A surface that mixes exposed hydrocarbon with charged groups poses a double problem: a binder must cover the greasy parts without stranding a charge away from water. The site studied here, on the biofilm protein TabA from Celerinatantimonas, was such a surface.

Target sequence: MLQGQLSEIALIEPITPTLGKILKSLLASLNADAPVGRYEVQGDKLFYTVSQDRTQPFAERRSECHRNYLDIQVVLSGEECYGYSLEPLEKVTEDLFNQCDLAFGQPRSERFVTLHCGEFIVFAPNCPHRPLIAIDDKPAEVKKAVIKVHRSLLSE

Starting minibinder, 86 residues: GRPRVYSEERMRELRRPFRARFQKKKRRIKERLGRALSKAREARRNGGDEEAMEEIRRIRRFFSQALEFLEVLDFFRFEQALAALQ

This is the structural model for those sequences.
């Protein structure tokens, strides 16, 4: 897991030039005025969605992971708490990898981080994460982008 | 049946170039961390405020996360290369 700010993408470039380049190329599009929708940057290998969502109490959120894609999740408006783990899901409770590159399950040693407007978080493939957790269990509106980076773009 | 298993010795050999690349990146990141901390400490000493201390804490947290994340990506790249040897 890697957390950062859109205003400080230069810190990302030495760590992962590929992700830094992607974020720089989308910077003008990643703001609170971005229209809701799906946007292809490089076919199915690189795309992002913009959504207007609502956070929910922790008990209503599930931990998930992806096998073929890295997530860059960006808060465009509002706030979002994320659960995550540095270890694979301890138990997979619903396996949808073949259908939509998704599995749900029980994370081990889960940690939490809250993002505010202009912040992003990166989840590598197989990294468990629990999005859309409400602050103080109080549901709230959040506008976010999810950038999907296919694993084939990560082996450069 | 058992999945295909490489010996530990062969696994180390296959992993070696990935670890070498990771260690080189790690050194560069540590050098940048050192420079960033030196700049922040100098600013704190000259102005001595809570904003400078928060920046130092933020820089340390970010580089700790970055090293951890880079190791995960390095292992993921190795696993992709290993799968291609099927």
């Amino acid at each position: 897991m890697l957390q950062g700010q859109l205003s400080e993408i230069a810190l990302i470039e030495p760590i992962t030039p590929t992700l830094g380049k992607i974020l720089k190329s989308l910077l003008a599009s990643l703001n609170a005025d971005a229209p809701v929708g799906r946007y292809e940057v490089q076919g199915d290998k690189l795309f992002y969605t913009v959504s207007q969502d609502r956070t929910q109490p922790f008990a209503e959120r599930r931990s998930e992971c992806h096998r073929n894609y890295l997530d860059i999740q960006v808060v465009l408006s509002g706030e979002e708490c994320y659960g995550y783990s540095l270890e694979p899901l301890e138990k997979v409770t619903e396996d949808l990898f073949n259908q939509c590159d998704l599995a749900f399950g029980q994370p081990r040693s889960e940690r939490f981080v809250t993002l505010h407007c202009g912040e992003f978080i990166v989840f590598a493939p197989n990294c468990p994460h629990r999005p859309l957790i409400a602050i103080d269990d109080k549901p709230a509106e959040v506008k976010k982008a999810v950038i999907k980076v296919h694993r084939s773009l990560l082996s450069e | 049946g058992r999945p295909r298993v490489y010996s530990e010795e062969r696994m180390r050999e296959l992993r070696r170039p990935f670890r070498a690349r990771f260690q080189k990146k790690k050194r560069r990141i540590k050098e940048r961390l050192g420079r960033a901390l030196s700049k922040a400490r100098e600013a704190r000493r000259n102005g001595g405020d809570e904003e400078a201390m928060e920046e130092i804490r933020r820089i340390r947290r970010f580089f700790s996360q970055a090293l951890e994340f880079l190791e995960v990506l390095d292992f993921f790249r190795f696993e992709q290369a290993l799968a291609a040897l099927q």

All structures and effects were derived computationally from the modelled interface, and none by experiment.

At the outset, the binder's second helix made most of the contacts, with Phe62, Phe69 and Phe76 lying against largely nonpolar parts of TabA. Its first helix reached the target's Pro14 and Ile15. Each candidate was built on the baseline, the best design up to that point, and compared with it.

## Candidate 1: F69W

Mutant F69W showed diminished target binding in the prediction. The binder's Phe69, on the second helix, had rested against the target's Met1, Leu2, Leu19 and Val122. With tryptophan, the complex could not be modelled reliably, so the new contacts were unknown. The larger indole may have been too bulky for this patch. The starting design remained the baseline.

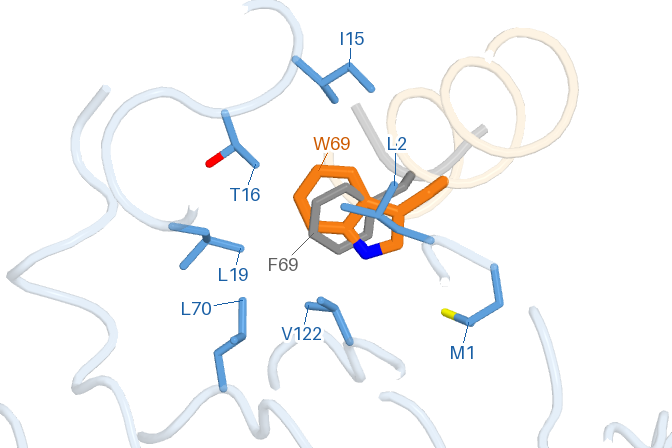
F69W is shown near the target's Met1, Leu2, Leu19 and Val122, with the old side chain gray, the new one orange and target residues blue. Only one of the repeated predictions is pictured each time, with dashes for its possible hydrogen bonds; the text follows the consensus of the predictions, so the two can differ.

## Candidate 2: R32Q, Q65T, F69L

Versus the baseline, R32Q with Q65T and F69L was predicted to bind better. On the first helix, Gln32 only grazed the target's Pro14, where arginine had packed. On the second, Thr65 kept the hydrogen bond to the target's Gln3 backbone and added packing against its Met1 and Leu2, as suits a residue bearing both hydroxyl and methyl groups. Leu69 retained the target's Leu2 and Val122.

Elsewhere, the binder's Phe63 reached the target's Ile15 and its Glu68 formed a salt bridge with the target's Arg111, while its Gln80 lost some packing. No single substitution could be credited, and all three were carried forward.

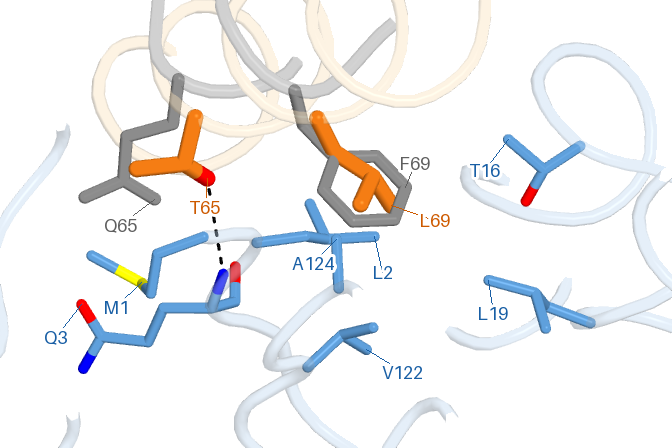
F69L and Q65T are shown with the target's Met1, Leu2, Gln3 and Val122.

## Candidate 3: V72S

With V72S, the binder was predicted to grip the target better. Val72, on the second helix, had packed against the target's Ala124, whereas the smaller, polar serine merely brushed Ala124 and Met1. The binder's Gln32 also settled onto the target's Pro14. Removing bulk may have let the helices seat better, although the contacts did not establish this. Ser72 joined the baseline.

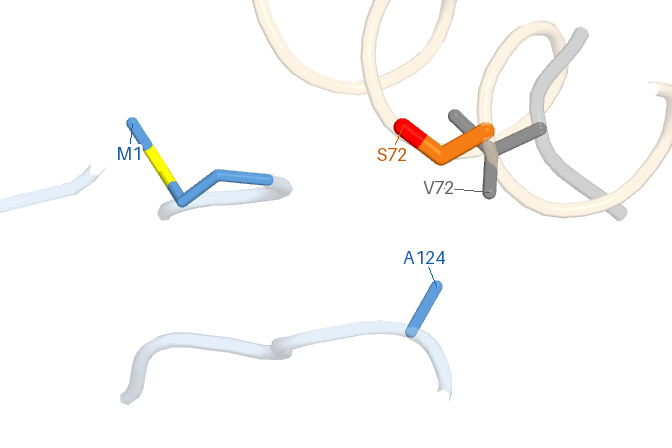
V72S is shown beside the target's Met1 and Ala124.

## Candidate 4: A66E

When A66E was introduced, the modelled complex was weaker. Glutamate touched the target's Ile15 as alanine had, but its second-helix neighbours Phe62 and Phe63 both lost that residue. A longer, charged side chain probably disturbed this nonpolar cluster, so Ala66 stayed.

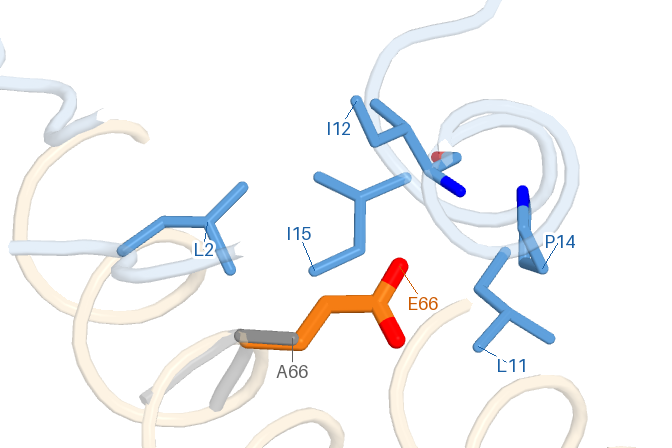
A66E is shown with the target's Leu11, Ile12, Pro14 and Ile15.

## Candidate 5: E68K, R77Q, E79R

The variant carrying E68K, R77Q and E79R seemed, by prediction, to bind less strongly than the baseline. The binder's Glu68 had packed against the target's Leu86 and paired with its Arg111; lysine instead put a positive charge beside that arginine. Gln77 kept a hydrogen bond to the target's Leu154 backbone but lost the one to Glu156. Position 79 went from grazing the target's Asn126 to no lasting contact. Repulsion was a plausible cause, though it was not isolated, and all three were discarded.

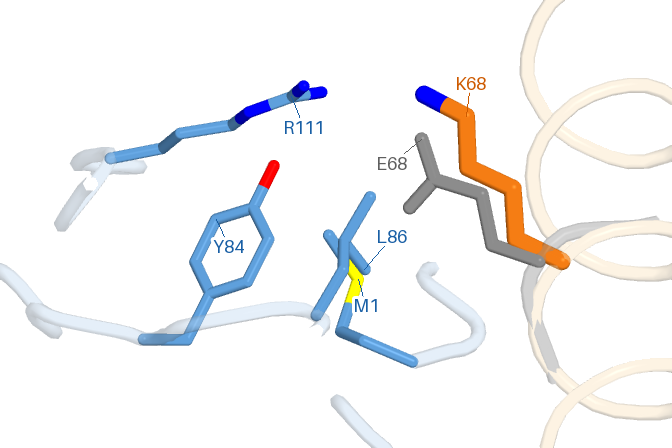
E68K is shown near the target's Leu86 and Arg111.

## Candidate 6: R77K

Mutant R77K had greatly diminished predicted binding. Arg77, late in the second helix, had hydrogen-bonded to the backbone of the target's Leu154 and Glu156. Lysine preserves the charge but lacks the broad, flat guanidinium group, so charge alone apparently did not suffice. No trustworthy model of the complex emerged to show what had changed, and the substitution was dropped.

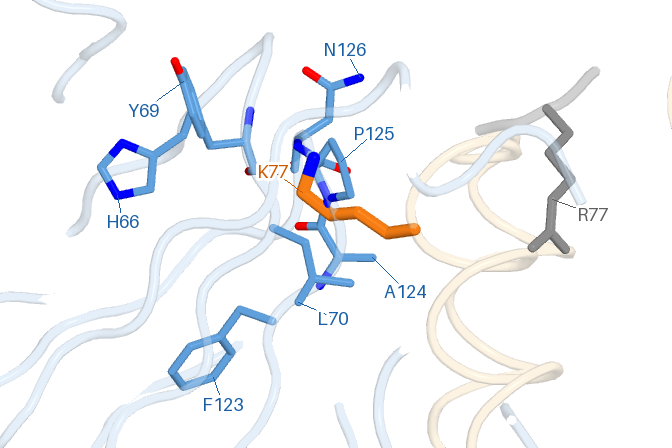
R77K is laid onto the earlier design's pose, with the target's Phe123, Ala124, Pro125 and Asn126 among the residues drawn.

## Candidate 7: R77F

Compared with the baseline, R77F was computed to bind better. The binder's Phe77 gave up arginine's backbone hydrogen bonds and packed against the target's Leu154. Covering that leucine with a flat, nonpolar ring probably outweighed polar bonds that must compete with water. Phe77 was carried forward.

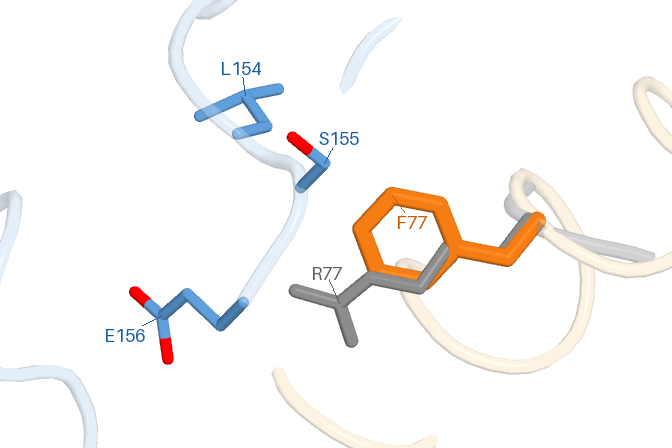
R77F is shown against the target's Leu154, Ser155 and Glu156.

## Candidate 8: L69I

With L69I, the binder was expected to grip the target far worse. The binder's Leu69 had fitted against the target's Leu2, Val122 and Ala124; its isomer gave no dependable binding arrangement. Isoleucine branches closer to the backbone, which suggested that shape mattered here as well as size. Leu69 was retained.

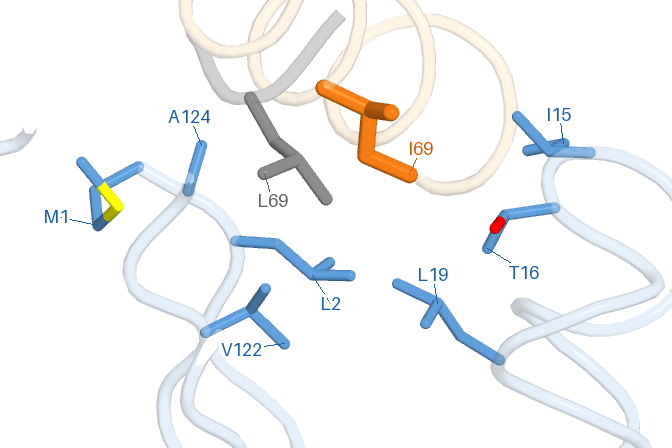
L69I is shown near the target's Leu2, Val122 and Ala124.

## Candidate 9: A36D, F76M, F77L

When A36D, F76M and F77L were introduced together, the predicted complex was weaker. Asp36, on the first helix, skimmed the target's Leu11 as alanine had. Met76 kept the target's Pro125 and Arg151 and added Leu154, while Leu77 shifted from the target's Leu154 to Ser155. The binder's Gln80 gained a hydrogen bond to the target's Arg151, and its Arg61 lost one to the target's Gln3. Losing the aromatic rings may have hurt, but the effects could not be separated. The baseline stood.

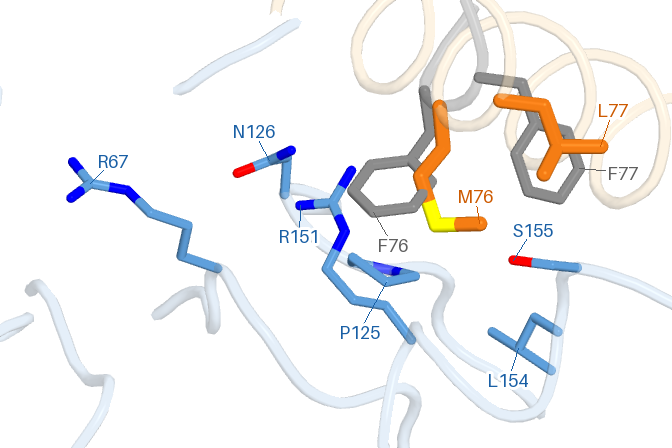
F76M and F77L are shown with the target's Pro125, Arg151, Leu154 and Ser155.

## Candidate 10: F75R

The F75R variant appeared in the calculations to bind more strongly than the baseline. Neither side chain at this second-helix position made lasting contact with TabA. On the first helix, however, Arg28 gained packing and a backbone hydrogen bond at the target's Pro14, and Gln32 reached the target's Ile15, which the binder's Phe62 released. Arginine generally suits a solvent-facing position better than phenylalanine, but any link to these shifts was indirect. Arg75 entered the baseline.

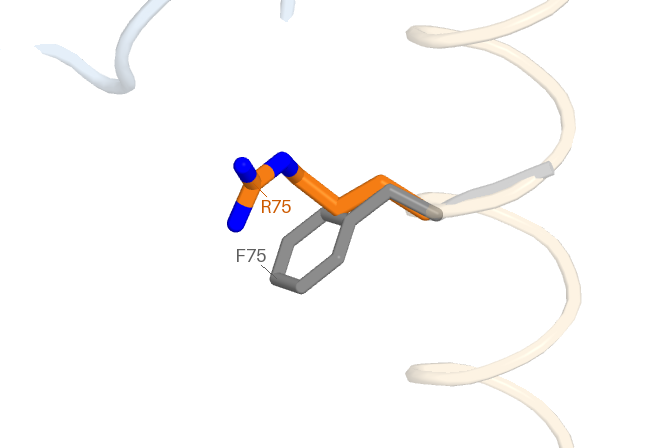
F75R is shown with no target residue close enough to be drawn.

## Candidate 11: F63H

Mutant F63H showed reduced binding in the model. The binder's Phe63 had covered the target's Leu11 and Ile15, whereas histidine held neither. The binder's Phe62 and Ala66 picked up Ile15, but its Arg28 and Gln32 lost packing. The smaller, polar ring was probably a poor partner for these aliphatic side chains, and Phe63 stayed.

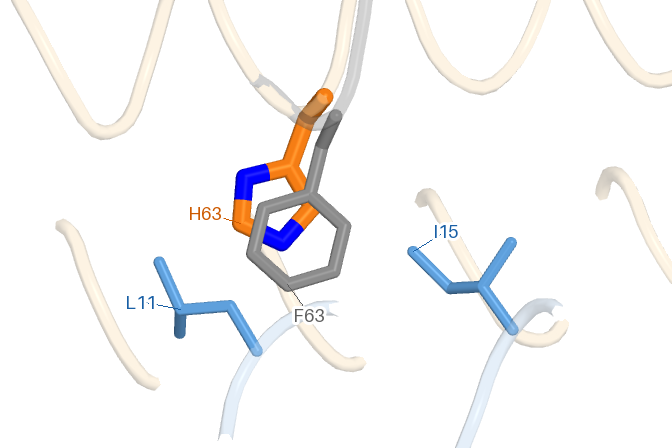
F63H is shown beside the target's Leu11 and Ile15.

## Candidate 12: Q80T

Versus the baseline, Q80T was predicted to bind about equally well. Threonine, near the end of the second helix, hydrogen-bonded to the target's Arg151 just as glutamine had, so either polar group seemed adequate. The binder's Arg21 and Arg28 lost some packing without evident cost. The baseline kept Gln80.

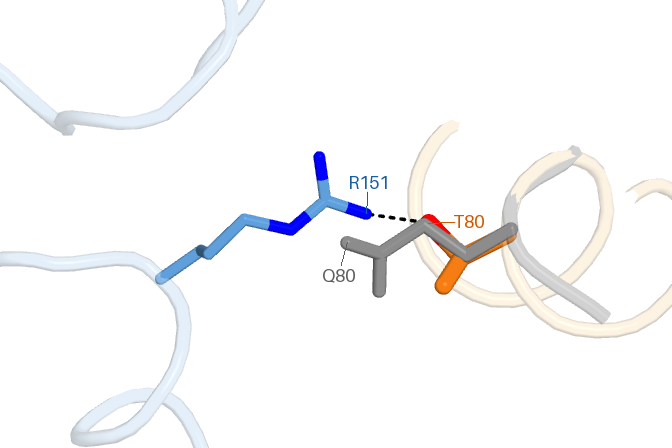
Q80T is shown with the target's Arg151.

## Candidate 13: L70I

With L70I, the binder's computed grip on the target was about the same. Both isomers at this second-helix position packed against the target's Ile15, although the binder's Arg21 lost its salt bridge and packing with the target's Glu156. The exchange that had been so costly at position 69 was thus tolerated one residue along. Leu70 remained.

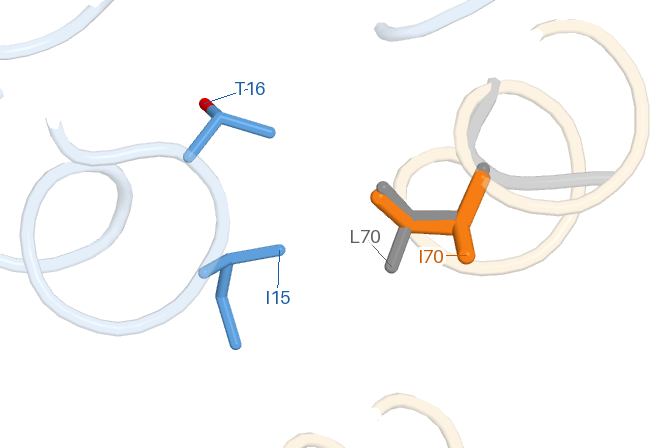
L70I is shown next to the target's Ile15 and Thr16.

## Candidate 14: F77I

When F77I was introduced, the complex was predicted to be weaker. In the baseline, the binder's Phe77 lay against the target's Leu154 and Glu156, but isoleucine scarcely reached Leu154. The binder's Arg21 and Arg28 also lost contacts, while its Phe62 and Ala66 gained the target's Ile15. Nonpolar character apparently needed the reach and breadth of the ring, so Phe77 was kept.

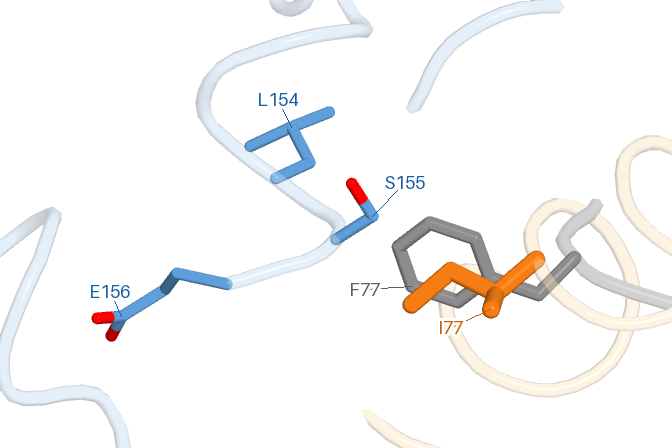
F77I is shown with the target's Leu154, Ser155 and Glu156.

## Candidate 15: Q32L, L69V, F77L

The variant combining Q32L, L69V and F77L seemed, computationally, to bind far less strongly than the baseline. Leu32 kept the target's Pro14 but lost Ile15, Val69 exchanged the target's Ala124 for Met1, and Leu77 only grazed the target's Ser155. The binder's Arg28 also let go of the target's Pro14. The result agreed with the earlier trouble from β-branching at 69 and ring loss at 77, without proving either responsible. None was adopted.

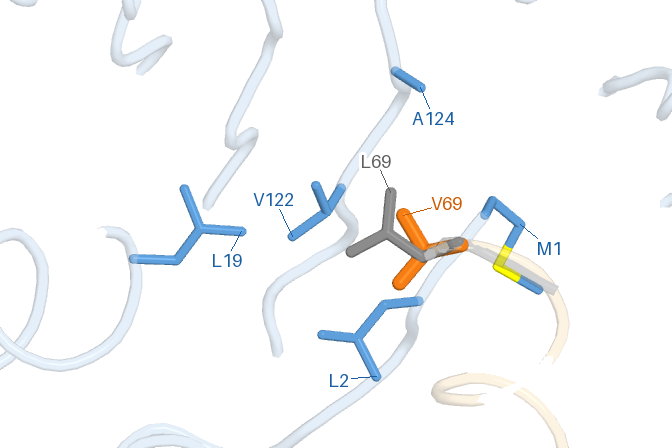
L69V is shown among the target's Met1, Leu2, Val122 and Ala124.

## Candidate 16: L73A

Mutant L73A had sharply diminished predicted binding. Leu73, a helical turn beyond Leu69, had packed against the target's Ala124. Alanine made no persistent contact, and the binder's Leu69 lost Ala124 too. The truncation probably left a gap that neighbours could not fill, and Leu73 was retained.

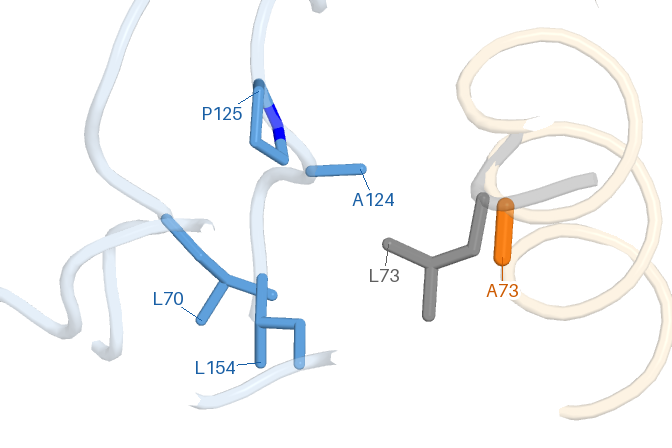
L73A is shown near the target's Ala124, Pro125 and Leu154.

## Candidate 17: F18M

Relative to the baseline, F18M was computed to bind worse. Neither residue at this first-helix position touched TabA steadily, so direct contacts offered no explanation. The binder's Arg21 lost the target's Glu156 and its Gln32 lost the target's Ile15, which its Phe62 and Ala66 gained. The ring may have helped position the first helix, and Phe18 stayed.

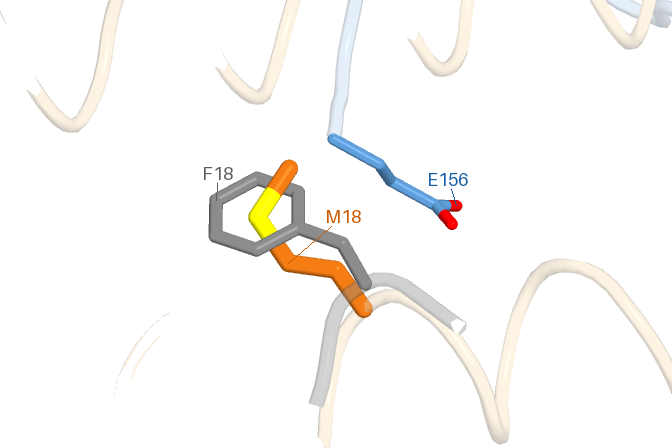
F18M is shown with the target's Glu156.

## What the predictions favored

Candidate 10 was the best design overall, carrying R32Q, Q65T, F69L, V72S, F75R and R77F. Its interface was modelled with confidence, and its predicted binding was far better than that of the starting design.

Final sequence: GRPRVYSEERMRELRRPFRARFQKKKRRIKEQLGRALSKAREARRNGGDEEAMEEIRRIRRFFSTALELLESLDRFFFEQALAALQ

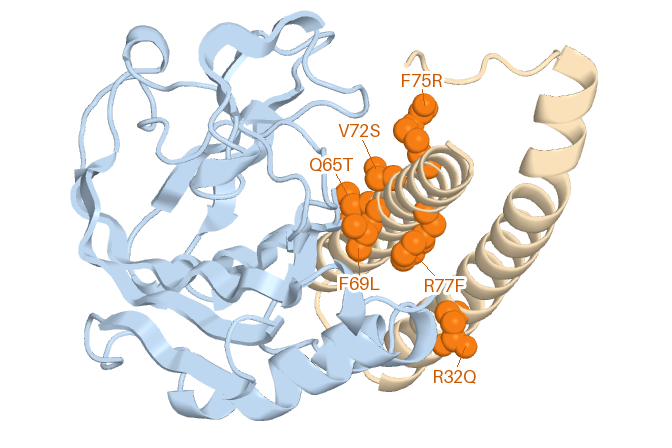
The final complex is shown with the target pale blue, the binder pale orange and the side chains that differ from the start as orange spheres.

The predictions favored a well-fitted nonpolar face on the binder's second helix. Phe62, Phe63 and Leu70, with leucine or isoleucine serving at 70, covered the target's Leu11, Ile12 and Ile15. The binder's Leu69 and Leu73 met the target's Val122 and Ala124 region, while its aromatic Phe76 and Phe77 lay against the target's Pro125, Arg151 and Leu154.

Around this face, the favored design placed Thr65 at the target's Gln3 backbone, acidic Glu68 at its Arg111, basic Arg58 at its Glu8 and a neutral hydrogen-bonding residue at binder position 80 beside its Arg151. Small Ser72 and, away from the interface, Arg75 and Phe18 were also preferred.

On the binder, the predictions argued against tryptophan or isoleucine at 69, alanine at 73, histidine at 63, glutamate at 66, and lysine or isoleucine at 77. Less certainly, they also disfavored a positive charge at 68, facing the target's Arg111.